Mutating a minibinder against a NifU N-terminal domain protein

The target is the NIF system FeS cluster assembly NifU N-terminal domain-containing protein from Candidatus Pelagibacteraceae.

Target sequence: MDLEILKIASNTENHKVVKNHTHLSKNKNPICGDEMEISLLVKNDVIEDIGYQCKSCVYCQASVSMLSIKIKNKKIDQIKHLFSSVESFFDNTEIKINKEWQDFKKILNKKNISRKECLLLPFRTISKALKFKL

Starting binder: GALELFLRAFERSSREGKAEFLREFGEVIERIEKADEEEAERIIEEFLRDMENNTEEFREILAAAR

Co-folded model of the target and the binder:
């Protein structure tokens, strides 16, 4: 375990419920039992606000924290490539992605592959909310 | 070390306890980042003692995690 995972998880600014949400979804990791709820305010295809509630391991907490910060104020089309590429981070250390998503290499990497399902739960939960292809 | 104890305590915590652990730890993370390894260890140890002293839930959890 490294301190960077804990640093990322400790940013709790979006650990909340967006009360005027337009999208809401819940998901559970069937293997470890981690639970997550995501609320989004989407206006004109922009994610104007995002909140999460979870009972989960520190890896999942880090993943949803970073994801919430990085996608806030982005257009849904801007995040599609990130979401379609998430599994490749674990297999490809030289993955070509937008500069704004490079920080995800800090958590989505081969070192953390044993926690892959924990790390991906937030992505799957948001994909469910936005009806992205699973 | 202190980081391993933190993680064991975090894993044993309730849903609300996990959120509180992270929220409170976030207040010391900048100090930890500026510290060398020995000082970072002491800061985490002090943090865990403060959590232990402030709530019965965390006292029980940290006792079990040790």
């Amino acid at each position: 375990m490294d301190l960077e995972i804990l640093k990322i998880a400790s940013n709790t600014e979006n650990h909340k419920v967006v009360k005027n949400h337009t999208h809401l979804s819940k998901n559970k990791n069937p293997i470890c039992g981690d639970e997550m709820e995501i609320s989004l305010l989407v206006k004109n295809d922009v994610i104007e606000d995002i909140g999460y509630q979870c009972k989960s391991c520190v890896y999942c907490q880090a993943s949803v924290s970073m994801l919430s910060i990085k996608i806030k104020n982005k257009k849904i089309d801007q995040i599609k490539h990130l979401f379609s590429s998430v599994e490749s981070f674990f297999d490809n250390t030289e993955i070509k992605i937008n500069k704004e998503w490079q920080d995800f290499k800090k958590i989505l990497n081969k070192k953390n592959i044993s926690r892959k399902e924990c790390l991906l739960l937030p992505f799957r939960t948001i994909s469910k909310a936005l009806k992205f292809k699973l | 070390g202190a980081l391993e104890l933190f993680l064991r305590a975090f894993e044993r915590s309730s849903r609300e306890g996990k959120a509180e652990f992270l929220r409170e730890f976030g207040e010391v993370i900048e100090r930890i980042e500026k510290a060398d390894e020995e000082e970072a260890e002491r800061i985490i140890e002090e943090f865990l003692r403060d959590m232990e002293n402030n709530t019965e839930e965390f006292r029980e959890i940290l006792a079990a995690a040790r």

All structures here are predicted, and each binding outcome is computed from the modelled interface rather than measured.

1. The first candidate is L22Y, in the binder's second helix, where the leucine rests against target A9 and Q61. The mutation is predicted to be strongly deleterious, and the starting design remains the parent. The variant cannot be placed reliably on the target, so there are no new contacts to read. A tyrosine ring is probably too bulky for the space that leucine fills.

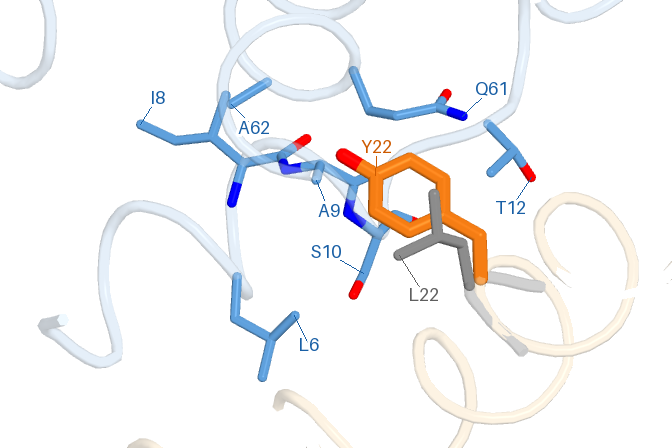
L22Y is overlaid on the parent's pose near target A9, S10 and Q61, with the old side chain gray, the new one orange and target residues blue. Each close-up shows one of several predicted models, with close polar atoms joined by dashes; the discussion ignores those that don't recur across predictions.

2. R15I replaces a helix 2 arginine that lies against target C54 and K55. Predicted binding is about the same, so R15 stays. Isoleucine keeps the K55 contact and loses C54, which suggests that neither the C54 contact nor the positive charge is essential here.

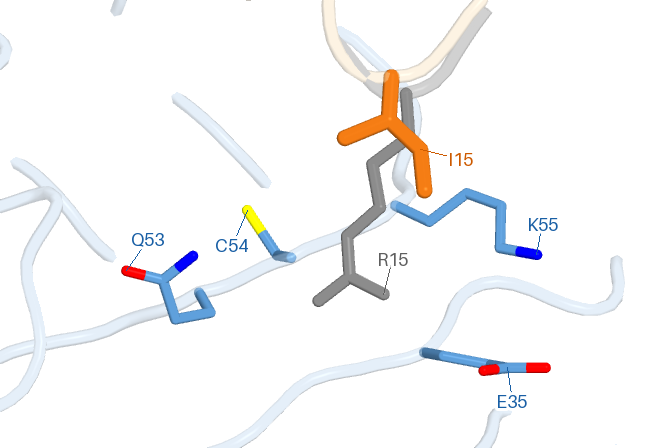
R15I is shown with target E35, Q53, C54 and K55.

3. E11Y changes a helix 1 glutamate that has no consistent contact with the target. This candidate is predicted to bind far more weakly and is dropped. No dependable pose emerges, and the parent's contacts do not explain the loss. One possibility is that the large ring crowds nearby target C57 and V58.

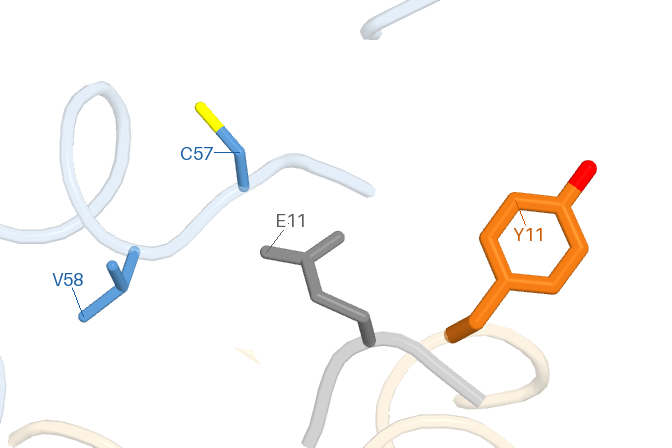
E11Y is overlaid on the parent's pose beside target C57 and V58.

4. L7E puts an acid in helix 1, where leucine touches target V58. The modelled interaction gets much stronger, and this candidate becomes the parent. E7 forms a salt bridge with target R115 and lies against target M1, while binder L22 picks up target S10. Charge pairing is the likely source of the gain, since glutamate offers the arginine a partner that leucine cannot.

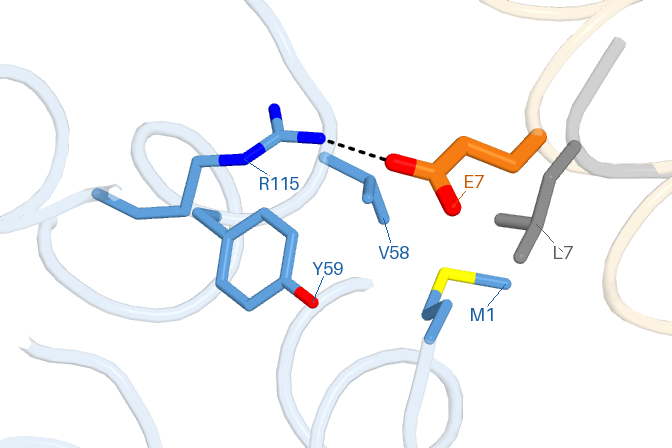
L7E is shown among target M1, V58, Y59 and R115.

5. A19L enlarges a helix 2 alanine that only grazes target H15. It is computed to be favorable and is carried forward. L19 reaches both T12 and H15 on the target. Binder L22 and R23 also gain contact with T12, and R23 hydrogen bonds to it. The longer side chain seems to fill a gap and help seat this stretch of helix on the target loop.

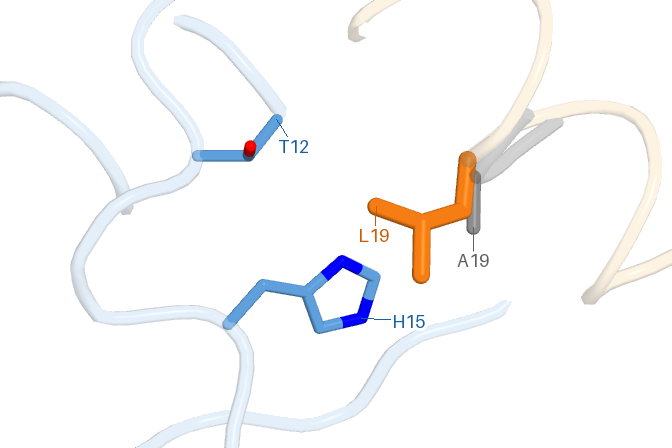
A19L is shown next to target T12 and H15.

6. I32Y alters a residue late in helix 2 that leans on target L3. Predicted binding is weaker, so the parent keeps I32. The tyrosine touches target L3, L6 and K7 and hydrogen bonds to the L3 backbone, while binder A40 and I44 reach target L3 and L6, respectively. These added contacts do not account for the loss, though making room for the ring may strain the fit.

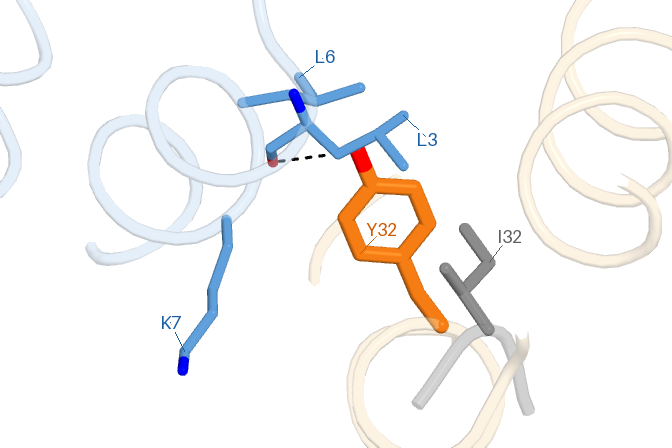
I32Y is shown with target L3, L6 and K7.

7. K18Q+L19V changes two neighbors in helix 2. In the parent, K18 contacts target K55, and L19 contacts target T12 and H15. The pair is predicted to be neutral and is not kept. Q18 retains K55 and hydrogen bonds to target Q61 and the S56 backbone, whereas V19 holds only H15. Binder E11 and S13 add backbone hydrogen bonds with target K55, and E11 meets target C57. The polar gains may offset the lost packing, but the two mutations cannot be judged separately.

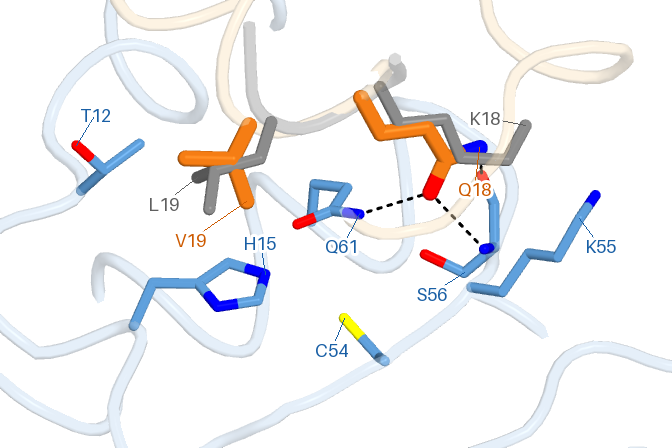
K18Q+L19V is shown with target T12, H15, K55, S56 and Q61.

8. F10H+I29V replaces a helix 1 phenylalanine lying on target C57 and V58, and a helix 2 isoleucine lying on target K7. The candidate is predicted to bind more tightly and takes over as parent. H10 keeps both partners, V29 only brushes target K7 and S10, and binder L22 loses target S10 and T12. The contacts offer no clear explanation. A smaller, more polar ring may suit the surface near C57, but either mutation could be responsible.

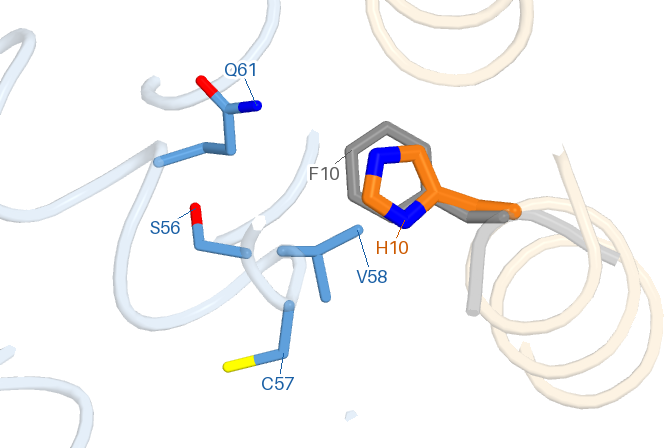
F10H is shown beside target S56, C57, V58 and Q61.

9. R23E reverses the charge of a helix 2 arginine that touches target T12 and hydrogen bonds to it. The modelled interaction is essentially unchanged, and R23 is retained. Glutamate still touches T12 but makes no hydrogen bond, so that bond probably contributes little.

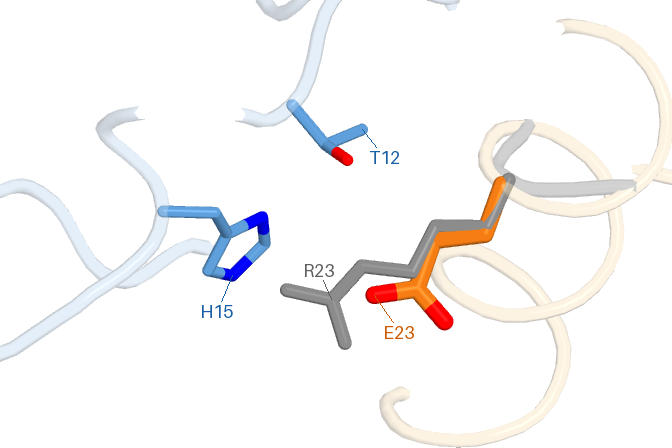
R23E is shown with target T12 and H15.

10. L22V shortens the leucine that sits against target A9 and Q61. The mutation is computed to be unfavorable, leaving the parent as it is. Valine keeps both partners, and binder H10 gains a hydrogen bond to Q61, so the contacts alone do not reveal the cost. Taken with L22Y, the result suggests a site with a narrow size preference, which valine underfills and tyrosine overfills. Valine's lower helix propensity may also matter.

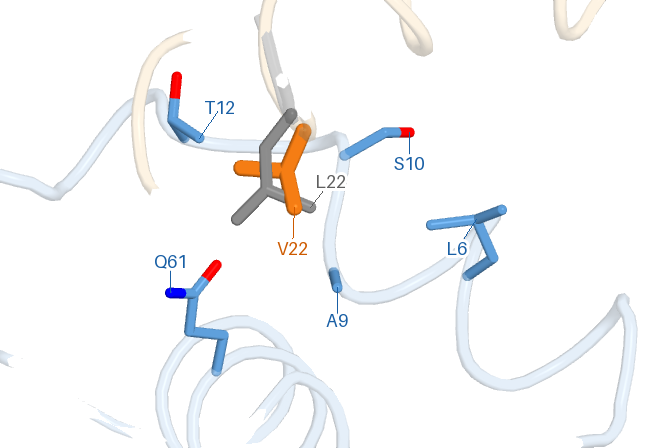
L22V is shown among target L6, A9, S10, T12 and Q61.

11. L3V trims a leucine near the start of binder helix 1 that contacts target M1, D2 and L3. It is predicted to be neutral and is not carried forward. Valine keeps target M1 and L3 and trades D2 for L6, while binder E4 hydrogen bonds to the M1 backbone. This largely nonpolar patch appears to accept either aliphatic side chain.

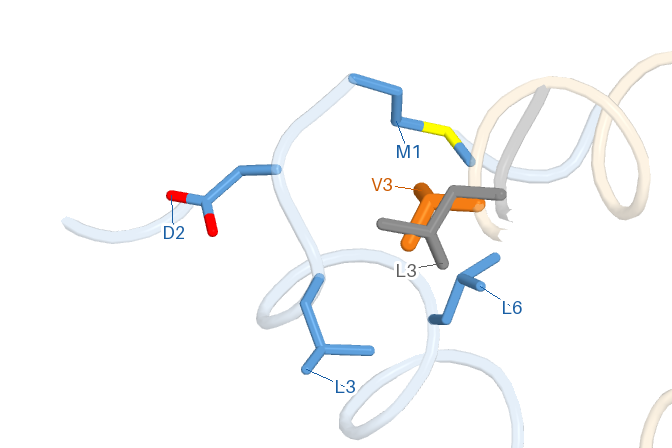
Binder L3V is shown with target M1, D2, L3 and L6.

12. F21I+G26H changes two helix 2 positions. F21 has no lasting target contact, and G26 only skims target S10. The combination is predicted to be beneficial, and both mutations enter the parent. H26 lies against target S10 and N11 and hydrogen bonds to both the side chain and the backbone of S10. Binder L22 regains S10, while I21 stays out of contact. Histidine looks like the main contributor, as it complements a polar patch and replaces a residue that tends to destabilize helices, but no candidate separates it from F21I.

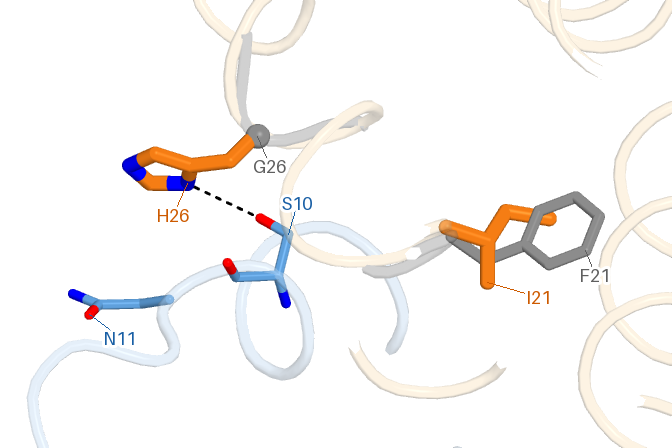
F21I+G26H is shown with target S10 and N11.

13. L3K+E4D mutates binder L3, which now touches target M1 and L3, along with E4, which has no regular partner on the target. Predicted binding is much weaker, and the pair is discarded. The complex has no trustworthy pose. A charged lysine on the nonpolar patch is a plausible cause, although E4D may contribute.

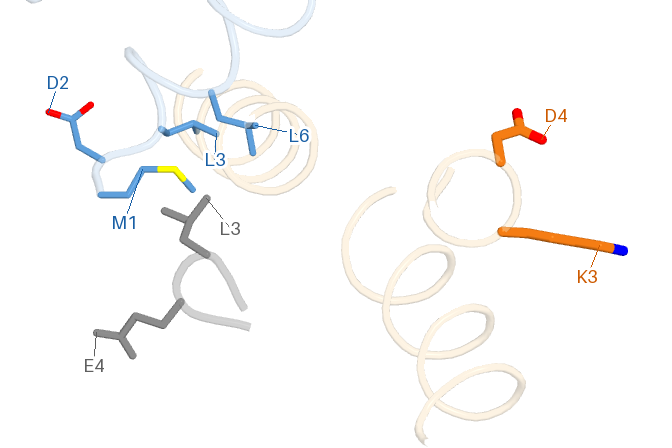
Binder L3K+E4D is overlaid on the parent's pose near target M1, D2, L3 and L6.

14. E11D+A40Q changes one residue in helix 1 and one in helix 3, neither in stable contact with the target. The result is computed to be neutral, so the parent stands. D11 touches target C57 and hydrogen bonds to the V58 backbone, and Q40 reaches target L3. These peripheral contacts may gain no more than it costs to strip water from the polar groups.

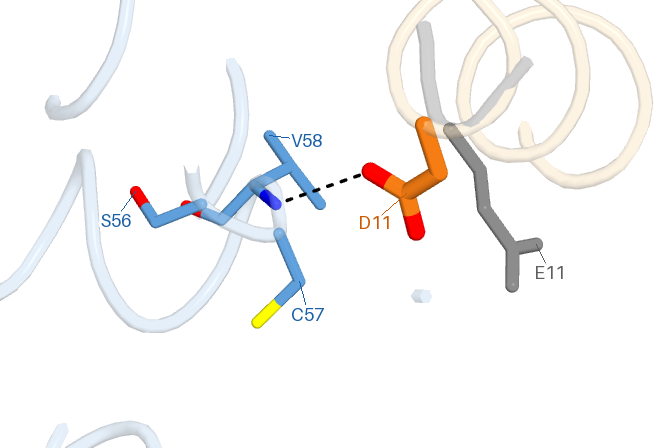
E11D is shown with target S56, C57 and V58.

15. E11D now comes alone, shortening the same noncontacting glutamate. Predicted binding again holds level, and E11 stays. This time the aspartate makes no persistent contact, which suggests that its interactions in the previous candidate are marginal. Position 11 tolerates either acid, in contrast to tyrosine.

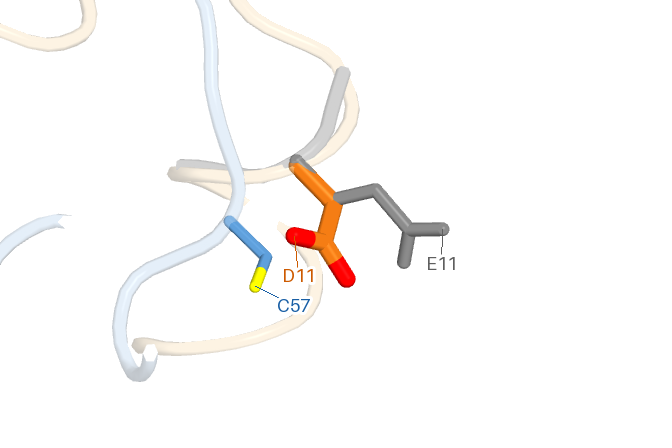
E11D is shown beside target C57.

16. L3K+I43E replaces the binder leucine that meets target M1 and L3, together with a helix 3 isoleucine that does not engage the target. The modelled interaction gets far weaker, and neither mutation is kept. No reliable pose is found. Two candidates with L3K now share a large loss, which points toward the lysine without isolating it. I43E could also disturb the packing between the binder's own helices.

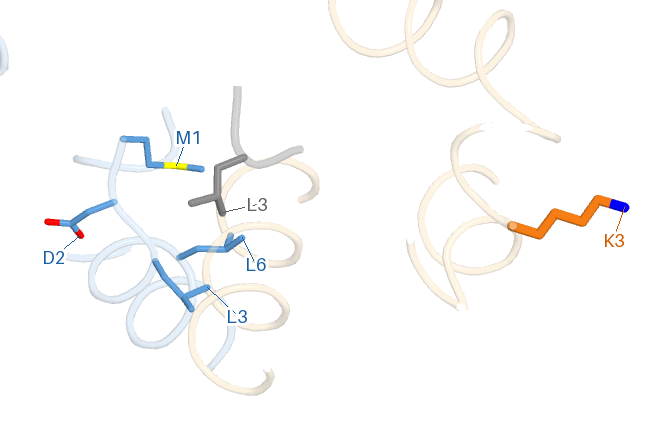
Binder L3K is overlaid on the parent's pose with target M1, D2, L3 and L6.

17. E27L puts a hydrophobic side chain in place of a helix 2 glutamate with no target partner. It is predicted to be neutral and is left out. Leucine finds no partner either, presumably because this position is too far from the target.

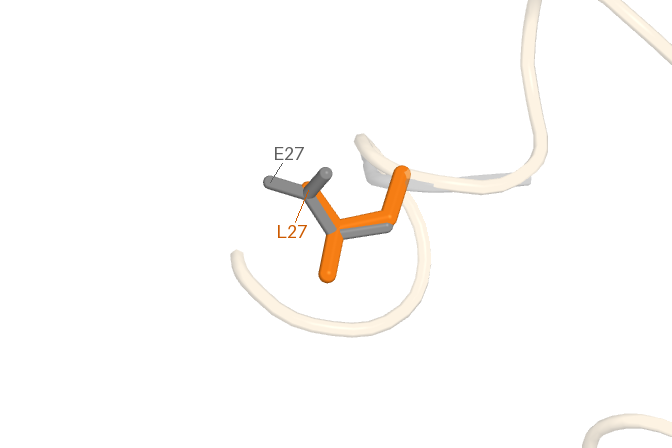
E27L is shown with no target residue near enough to draw.

The best design is candidate 12, which carries L7E+F10H+A19L+F21I+G26H+I29V. Its interface is modelled with confidence, and it is predicted to bind much more tightly than the starting binder.

Final binder: GALELFERAHERSSREGKLEILREFHEVVERIEKADEEEAERIIEEFLRDMENNTEEFREILAAAR

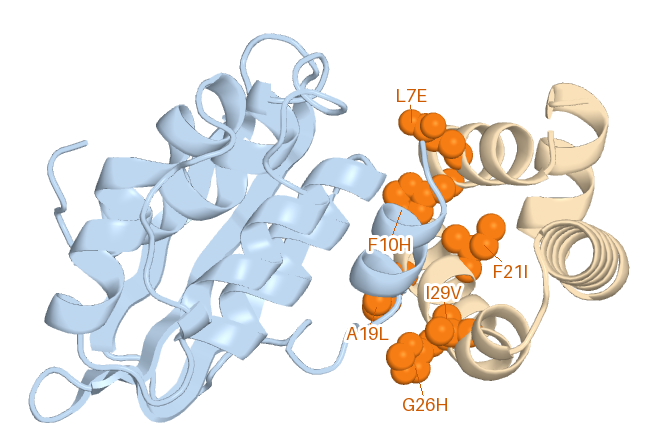
The final complex is shown with the target pale blue, the binder pale orange and the mutated side chains as orange spheres.

On binder helix 1, the predictions favor an acid at position 7 to pair with target R115, the clearest single gain. They also support an aliphatic residue at 3 against target M1 and L3, with binder F6 resting on target L6. Histidine at 10 covers target C57 and V58, and is favored together with valine at 29.

On helix 2, they favor leucine at 19 to span target T12 and H15, and leucine in particular at 22 against target A9, S10 and Q61. Histidine at 26, favored together with isoleucine at 21, supplies hydrogen bonds to target S10. Binder F25, V29 and I32 continue the nonpolar face along target L6, K7 and L3, while binder positions 15, 23 and 27 appear more forgiving.

The predictions argue against tyrosine at binder positions 11, 22 and 32, against shrinking 22 to valine, and probably against lysine at 3. Extra contacts alone do not ensure stronger predicted binding, and matching each site's size and charge seems to matter more.